The starting design is a 122-residue nanobody that lies along the strands of its target, a DUF317 domain-containing protein. Every structure and binding outcome here comes from computation rather than experiment.

Target: MNWASWTTSGVYAGAGGVRTEEVGILAGDLTVHTTWSDGQASVAVQYSGSSDWFTLAGSPVPCPSEEESRAFHQSVVEAVRAGDGATVPVAGSPPEPPPPPAP

Starting design: EVQLVESGGGLVQAGGSLRLFCAASGFTFSSYSMAWLRQAPGKRREWVAMILLVGFTGYADSVKDRFTISRDNAKNTVSLQMNSLKPEDTAIYFCAASSGGLSSSNLEFDHWGQGTQVTVSS

The predicted pose of the binder on its target:
């Protein structure tokens, strides 16, 4: 069974914060966690030091190797630092129709 | 100050079940990945099961489908349910914690318990 985890704490989200599935926008001092297993990377964030983890929107994504998951994790950290309602970085995907609007 | 205290070990017949517990204190439990490892006499310590801080679980092939790891962040505990035990499962079982990166190829832990003996008789 092949898996990896990458964790970076002290990641201050840029203006506009980051978008999560469970609670919407998080901002402030975040911890970013990426789990890689069996060709997929999943990303969660928390307020640093808290016990609750939230799913960064757009996760999981395909990720073919542990080495690529490390690079992906770093790109997520940079996206979180940029803020502006960040979601997981998406590479190489063709444009898709927008989803139905949320209520 | 940091403590990991294992319990629930003992003597059991082959085919039986045991549940191990690990109580944690002195650190922010919800920010740590937790694992069980074991060491049989004359053998190297081997990884058995892990549960990441986000709840993802992984198992060694030798225990897959027989052992289940779980954690309770409200009680600062991690447990290992061991079913269909075999004499080969006889070992000292250790609870361990990591705040850093872990992978199936790189298992480094910050904190260790003192271990609990599990003996499976045929």
């Amino acid at each position: 069974m092949n898996w990896a985890s990458w964790t970076t704490s002290g990641v201050y989200a840029g203006a506009g914060g980051v978008r999560t599935e469970e609670v919407g926008i998080l901002a402030g001092d975040l911890t970013v966690h990426t789990t890689w297993s069996d060709g997929q990377a999943s990303v969660a964030v928390q307020y640093s030091g808290s016990s609750d983890w939230f799913t960064l929107a757009g996760s999981p994504v395909p990720c073919p190797s542990e080495e690529e998951s490390r690079a992906f994790h770093q790109s997520v950290v940079e996206a979180v630092r940029a803020g502006d309602g960040a979601t997981v970085p998406v590479a190489g995907s063709p444009p898709e129709p927008p989803p139905p609007p949320a209520p | 100050e940091v403590q990991l205290v294992e319990s629930g070990g003992g003597l059991v017949q082959a085919g039986g079940s045991l549940r191990l517990f690990c109580a944690a204190s002195g650190f922010t439990f919800s920010s740590y990945s937790m694992a069980w490892l074991r060491q049989a006499p004359g053998k190297r310590r081997e990884w058995v099961a892990m549960i990441l801080l986000v709840g993802f679980t992984g198992y060694a092939d030798s225990v897959k489908d027989r052992f289940t790891i779980s954690r309770d962040n409200a009680k600062n505990t991690v447990s290992l349910q061991m079913n269909s035990l075999k004499p080969e499962d006889t070992a000292i079982y250790f609870c361990a914690a990591s705040s850093g990166g872990l992978s199936s190829s790189n298992l480094e832990f910050d904190h260790w318990g003192q271990g609990t003996q599990v003996t499976v008789s045929s």

Numbering runs sequentially along each chain, not by an antibody scheme. Binder Trp47, Met50, Phe56, Leu102, Ser104 and Leu107 gather around target Trp3. The CDR3 backbone hydrogen-bonds to target Trp3 and Ser5, while CDR2 residues Leu53 and Val54 rest against target His33 and Trp53. Each mutant alters the working design, the best binder so far.

## Mutant 1

Binder Phe56 touches target Met1, Trp3, Thr35 and Ser37, and binder Ser103 meets target Ala4. Does Phe56→Asp with Ser103→Ile outperform the starting design?

Prediction: No, it underperforms. No reliable binding arrangement emerges. Trading an aromatic ring for a charge may be costly, but neither replacement is tested alone.

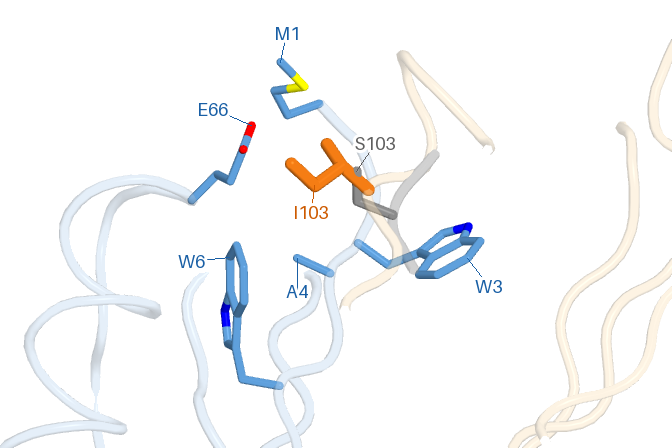
Ser103→Ile near target Trp3, Ala4 and Glu66, with the old side chain gray, the new one orange and target residues blue. Dashes in these pictures mark polar contacts in a single prediction; the text goes by what most predictions agree on, which may be fewer bonds.

## Mutant 2

Binder Val54 contacts target His33 and Trp53, while Ser104 hydrogen-bonds to target Trp3. Is Val54→Lys with Ser104→Asn likely to hurt the interaction?

Prediction: Yes, it likely hurts. The binder cannot be placed with confidence, so a poor fit for charged lysine is only a guess.

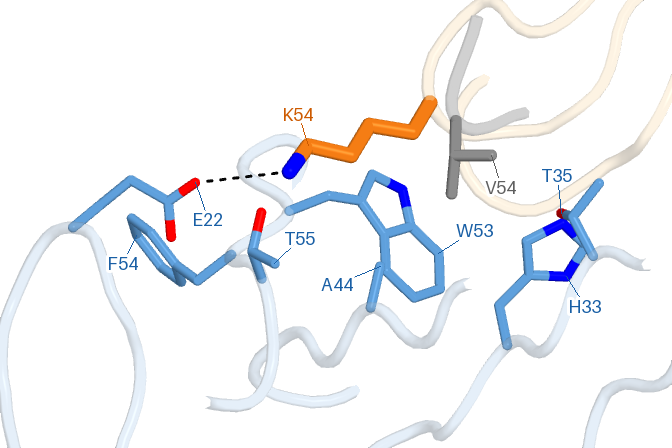
Val54→Lys near target His33, Thr35 and Trp53.

## Mutant 3

In CDR1, neither Thr28 nor Ser33 touches the target consistently. Verdict on Thr28→Ile with Ser33→Asp?

Prediction: Beneficial, and both enter the working design. Binder Asp33 hydrogen-bonds to target Ser5, and Leu53 now reaches target Thr7. A carboxylate suits a serine hydroxyl, which may explain the gain, although Ile28 could contribute without steady contact.

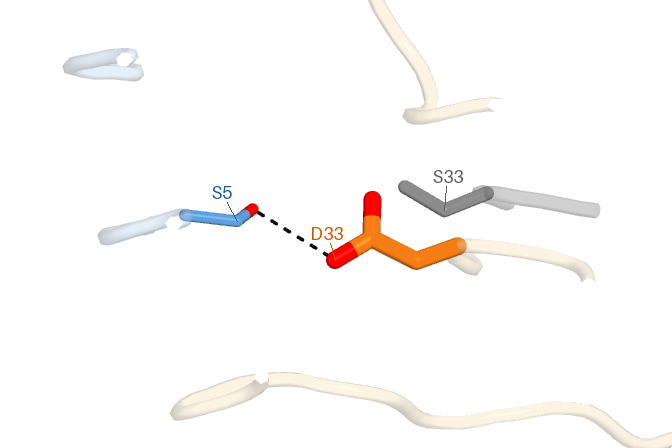
Ser33→Asp beside target Ser5.

## Mutant 4

Gly58 in CDR2 grazes target Met1, and Ser104 bonds to target Trp3 through both backbone and side chain. With Gly58→Leu and Ser104→Met, is binding tightened or loosened?

Prediction: Loosened, by the look of it. Both new residues touch target Trp3, but the serine's side-chain bond is gone. Their bulk may crowd the tryptophan.

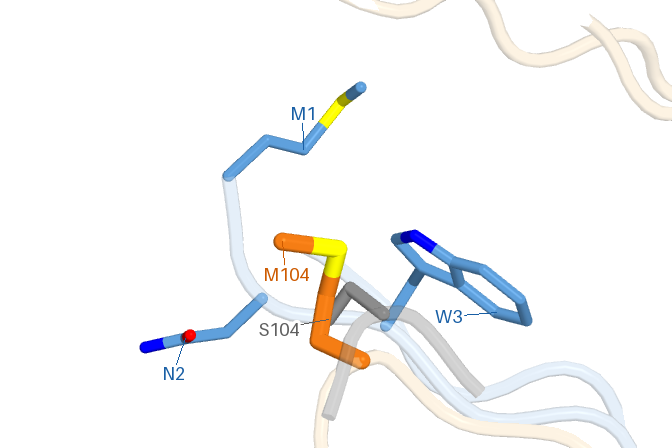
Ser104→Met beside target Met1, Asn2 and Trp3.

## Mutant 5

Binder Asp33 bonds to target Ser5, and Ser104 to target Trp3. Is binding worse or better with Asp33→Ser and Ser104→Met?

Prediction: Worse. Both side-chain hydrogen bonds disappear, as does the contact between Leu53 and target Thr7. Met104 keeps the backbone bond but apparently cannot offset those losses.

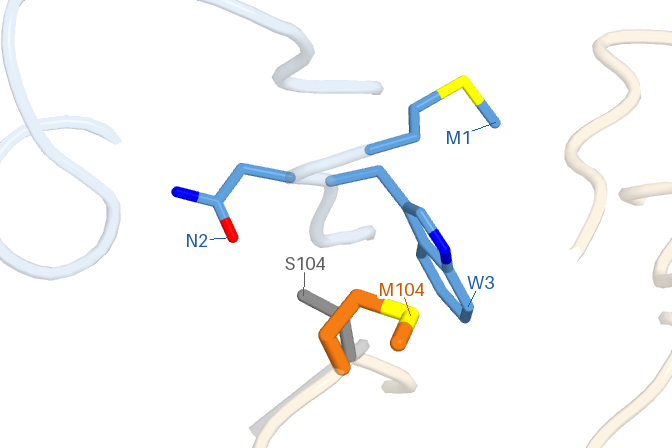
Ser104→Met with target Met1, Asn2 and Trp3.

## Mutant 6

Leu102 in CDR3 leans on target Trp3 and pairs with the backbone of target Ser5. Does Leu102→Ile make a better binder?

Prediction: Yes, it does, and Ile102 is carried forward. Both contacts persist. Framework Trp47 gains target Met1, while Leu53 leaves target Thr7 and Leu107 leaves target Trp3. Isoleucine branches next to the backbone and favors extended strands, so it may steady the pairing.

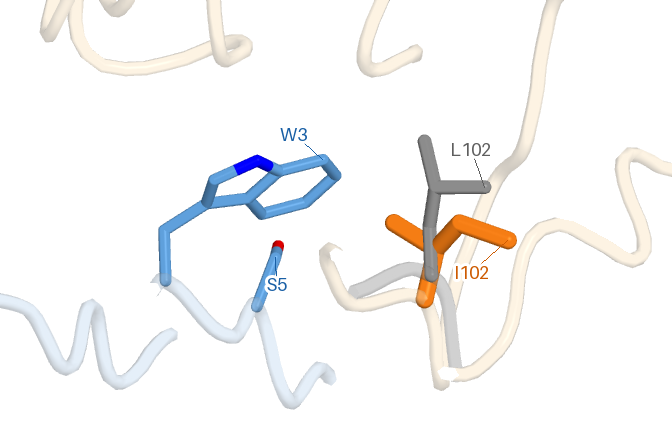
Leu102→Ile beside target Trp3 and Ser5.

## Mutant 7

Ser99 in CDR3 brushes target Thr7, and the Ser104 hydroxyl bonds to target Trp3. Does Ser99→Gly with Ser104→Ile outperform the working design?

Prediction: No, they perform alike, so the pair is set aside. Ile104 loses the hydroxyl bond but adds contact with target Asn2. Backbone bonds form from Gly100 to target Thr7 and between Leu53 and target Trp53. Gains and losses may cancel.

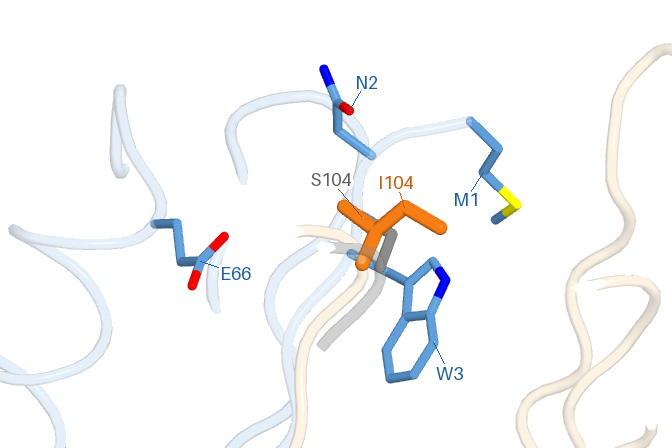
Ser104→Ile near target Met1, Asn2, Trp3 and Glu66.

## Mutant 8

Binder Leu53 lies against target His33 and Trp53, while Ser99 skims target Thr7. Is Leu53→Val with Ser99→Gly likely to hurt the interaction?

Prediction: No, it probably stays the same, and the working design stands. Val53 keeps both aromatic partners, suggesting a shorter nonpolar side chain suffices. Asp33 bonds to target His33 and Gly100 to target Thr7, but Trp47 loses target Met1.

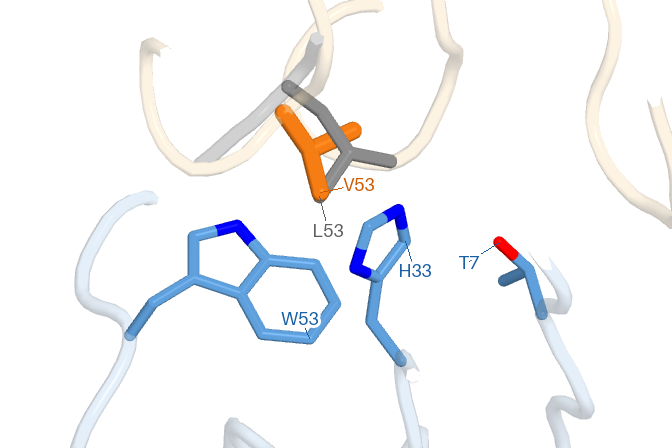
Leu53→Val among target Thr7, His33 and Trp53.

## Mutant 9

Binder Val54 meets target His33 and Trp53, and Ile102 engages target Trp3 and Ser5. Verdict on Val54→Ile with Ile102→Phe?

Prediction: Strongly detrimental. The old contacts survive, and Phe102 also presses against target Ser5, so contacts alone do not explain the drop. The larger side chains may fit awkwardly.

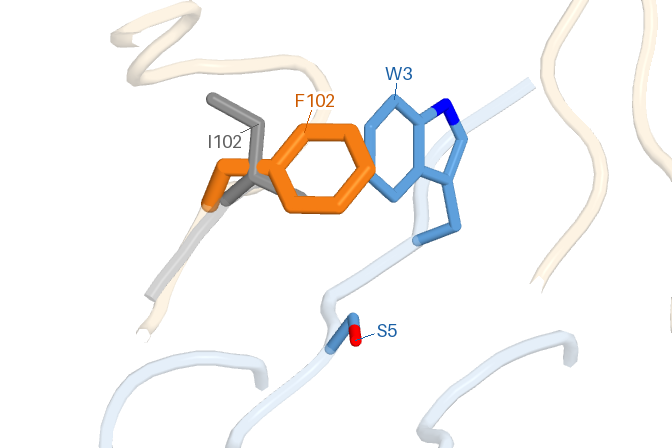
Ile102→Phe beside target Trp3 and Ser5.

## Mutant 10

Binder Val54 still touches target His33 and Trp53, and Ser104 still bonds to target Trp3. With Val54→Pro and Ser104→Ile, is binding tightened or loosened?

Prediction: Tightened, it appears, and both join the working design. Pro54 retains only target Trp53. Ile104 covers target Asn2 and Trp3 and keeps the backbone bond. Binder Asp33 gains a bond to target His33, and Leu52 reaches target Trp3. Proline may stiffen CDR2 while isoleucine supports strand pairing, but the credit belongs to the pair.

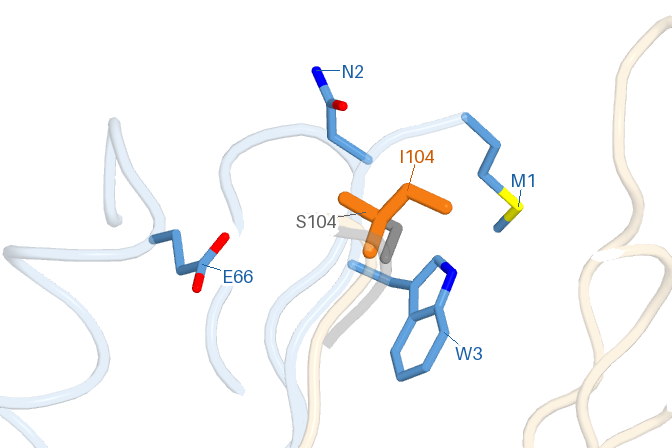
Ser104→Ile with target Met1, Asn2, Trp3 and Glu66.

## Mutant 11

Gly100 in CDR3 lightly contacts target Ser5, Trp6 and Thr7, and Ile104 rests on target Asn2 and Trp3. Is binding worse or better with Gly100→Gln and Ile104→Trp?

Prediction: Worse. Trp104 keeps its position's contacts and even bonds to target Glu66, while Gln100 remains marginal. Contacts offer little explanation; excess bulk or lost glycine flexibility may matter.

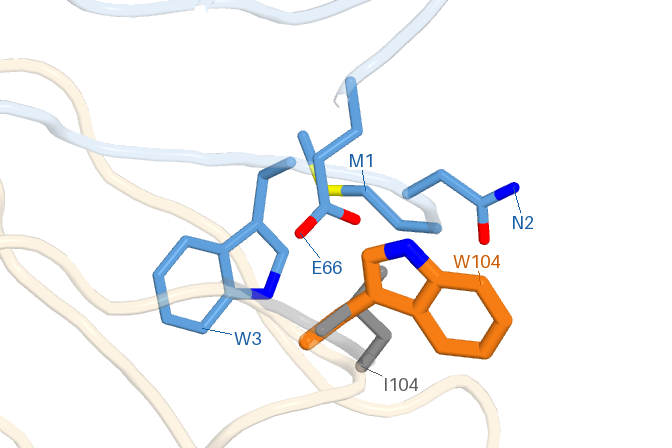
Ile104→Trp near target Met1, Asn2, Trp3 and Glu66.

## Mutant 12

Binder Ile102 sits against target Trp3 and bonds to the backbone of target Ser5. Does Ile102→Met make a better binder?

Prediction: No, a worse one. Met102 preserves both interactions, though Trp47 loses target Met1. Like leucine, methionine lacks a branch beside the backbone, suggesting that shape matters beyond being nonpolar.

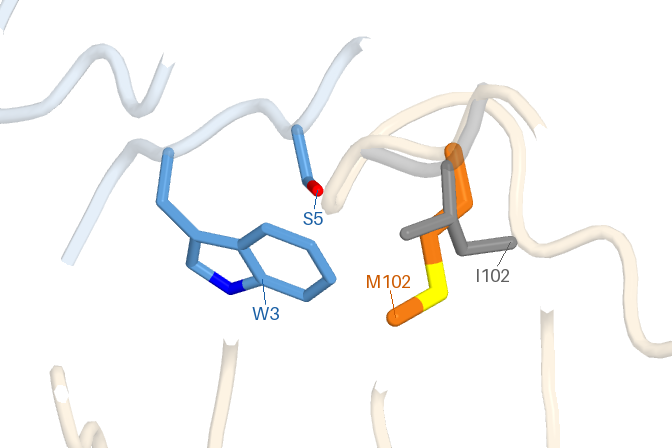
Ile102→Met beside target Trp3 and Ser5.

## Mutant 13

Binder Leu53 touches target His33 and Trp53, with backbone hydrogen bonds to target His33 and Thr35. Gly100 skims target Ser5 through Thr7. Does Leu53→Met with Gly100→Leu outperform the working design?

Prediction: No, it underperforms. Met53 adds target Thr7 but loses those bonds, Leu52 leaves target Trp3, and Leu100 hardly engages. Extra bulk seemingly fails to repay the lost bonding.

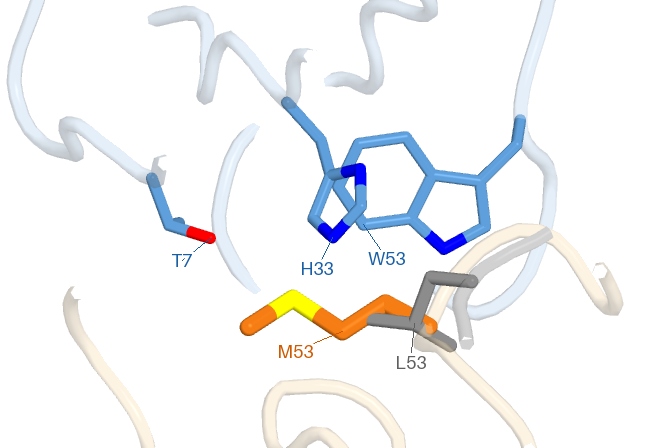
Leu53→Met among target Thr7, His33 and Trp53.

## Mutant 14

Binder Ile102 and Ile104 both touch target Trp3 and pair with its strand. Is Ile102→Tyr with Ile104→Thr likely to hurt the interaction?

Prediction: Yes, it likely hurts badly. The backbone bonds remain, Tyr102 leans on target Ser5, and Thr104 bonds to target Asn2, leaving the loss unexplained by contacts. A bulky ring and added polarity may suit the tryptophan's surroundings poorly.

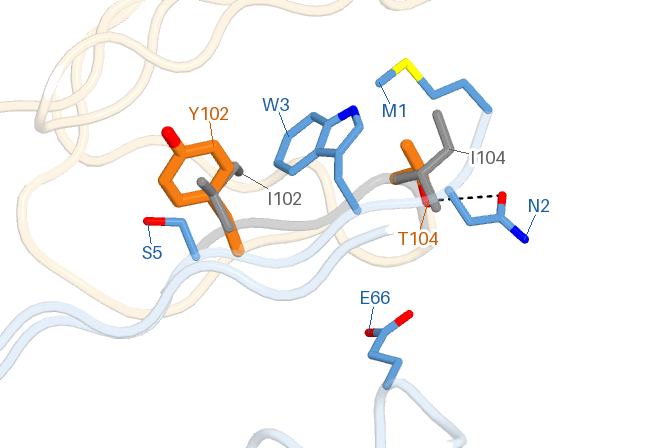
Ile104→Thr and Ile102→Tyr near target Asn2, Trp3 and Ser5.

## Mutant 15

In the working design, Ser103 and Ser105 hydrogen-bond to target Glu66, and Ser103 also touches target Ala4. Verdict on Ser103→Tyr with Ser105→Lys?

Prediction: Strongly detrimental. Tyr103 still touches both partners, Lys105 merely grazes target Asn2, and the glutamate bonds vanish. CDR1 and CDR2 lose contacts too. Small hydroxyl side chains probably reach the carboxylate more readily, despite lysine's complementary charge.

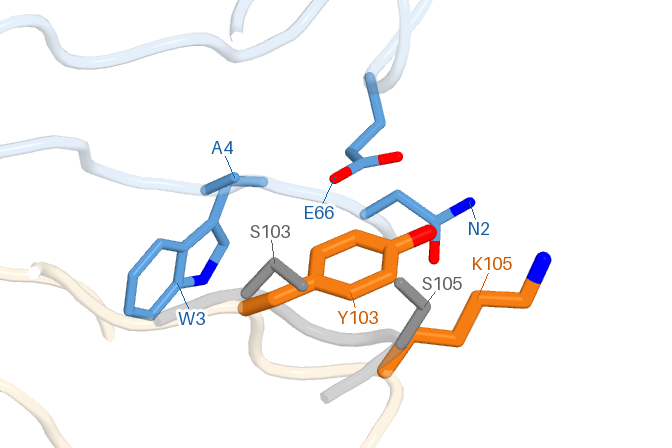
Ser103→Tyr and Ser105→Lys near target Asn2, Trp3, Ala4 and Glu66.

## Mutant 16

Tyr59 in CDR2 brushes target Met1, while Ile102 contacts target Trp3 and Ser5. With Tyr59→Phe and Ile102→Asn, is binding tightened or loosened?

Prediction: Greatly loosened, by the look of it. The contacts are unchanged and give no reason. Polar asparagine is plausibly a poor partner for the tryptophan ring, although its effect is not isolated.

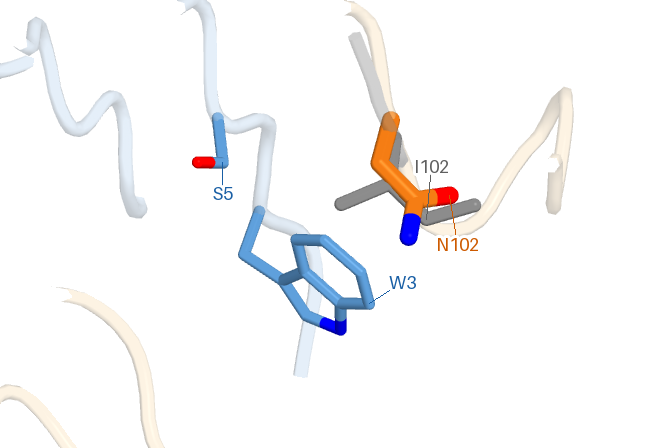
Ile102→Asn beside target Trp3 and Ser5.

## What the target wants

The best design is mutant 10, carrying Thr28→Ile, Ser33→Asp, Val54→Pro, Leu102→Ile and Ser104→Ile. It is predicted to bind far better than the start, with moderate confidence in the modelled interface.

Final design: EVQLVESGGGLVQAGGSLRLFCAASGFIFSSYDMAWLRQAPGKRREWVAMILLPGFTGYADSVKDRFTISRDNAKNTVSLQMNSLKPEDTAIYFCAASSGGISISNLEFDHWGQGTQVTVSS

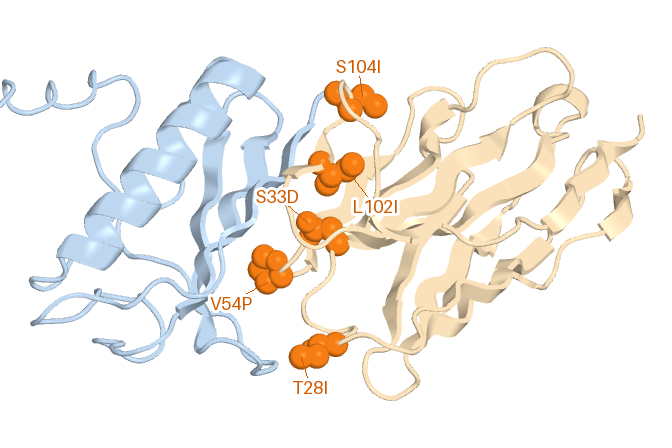
The final complex, with the target pale blue, the binder pale orange and side chains that differ from the start as orange spheres.

The predictions favor a nonpolar cradle for target Trp3, formed by binder Trp47, Met50, Leu52, Ile102, Ile104 and Leu107, with CDR3 paired to the target's backbone. Isoleucine at 102 has the clearest support, beating leucine and methionine in single replacements. Ile104 is favored together with Pro54, which joins Leu53 against target Trp53.

Around that core, they favor short polar side chains: binder Asp33 for target Ser5 and His33, and binder Ser103 and Ser105 for target Glu66. On the weaker evidence of paired replacements, they disfavor aromatic or polar residues at binder position 102, charges at 54 and 56, methionine or tryptophan at 104, and added bulk at 58, 100, 103 and 105.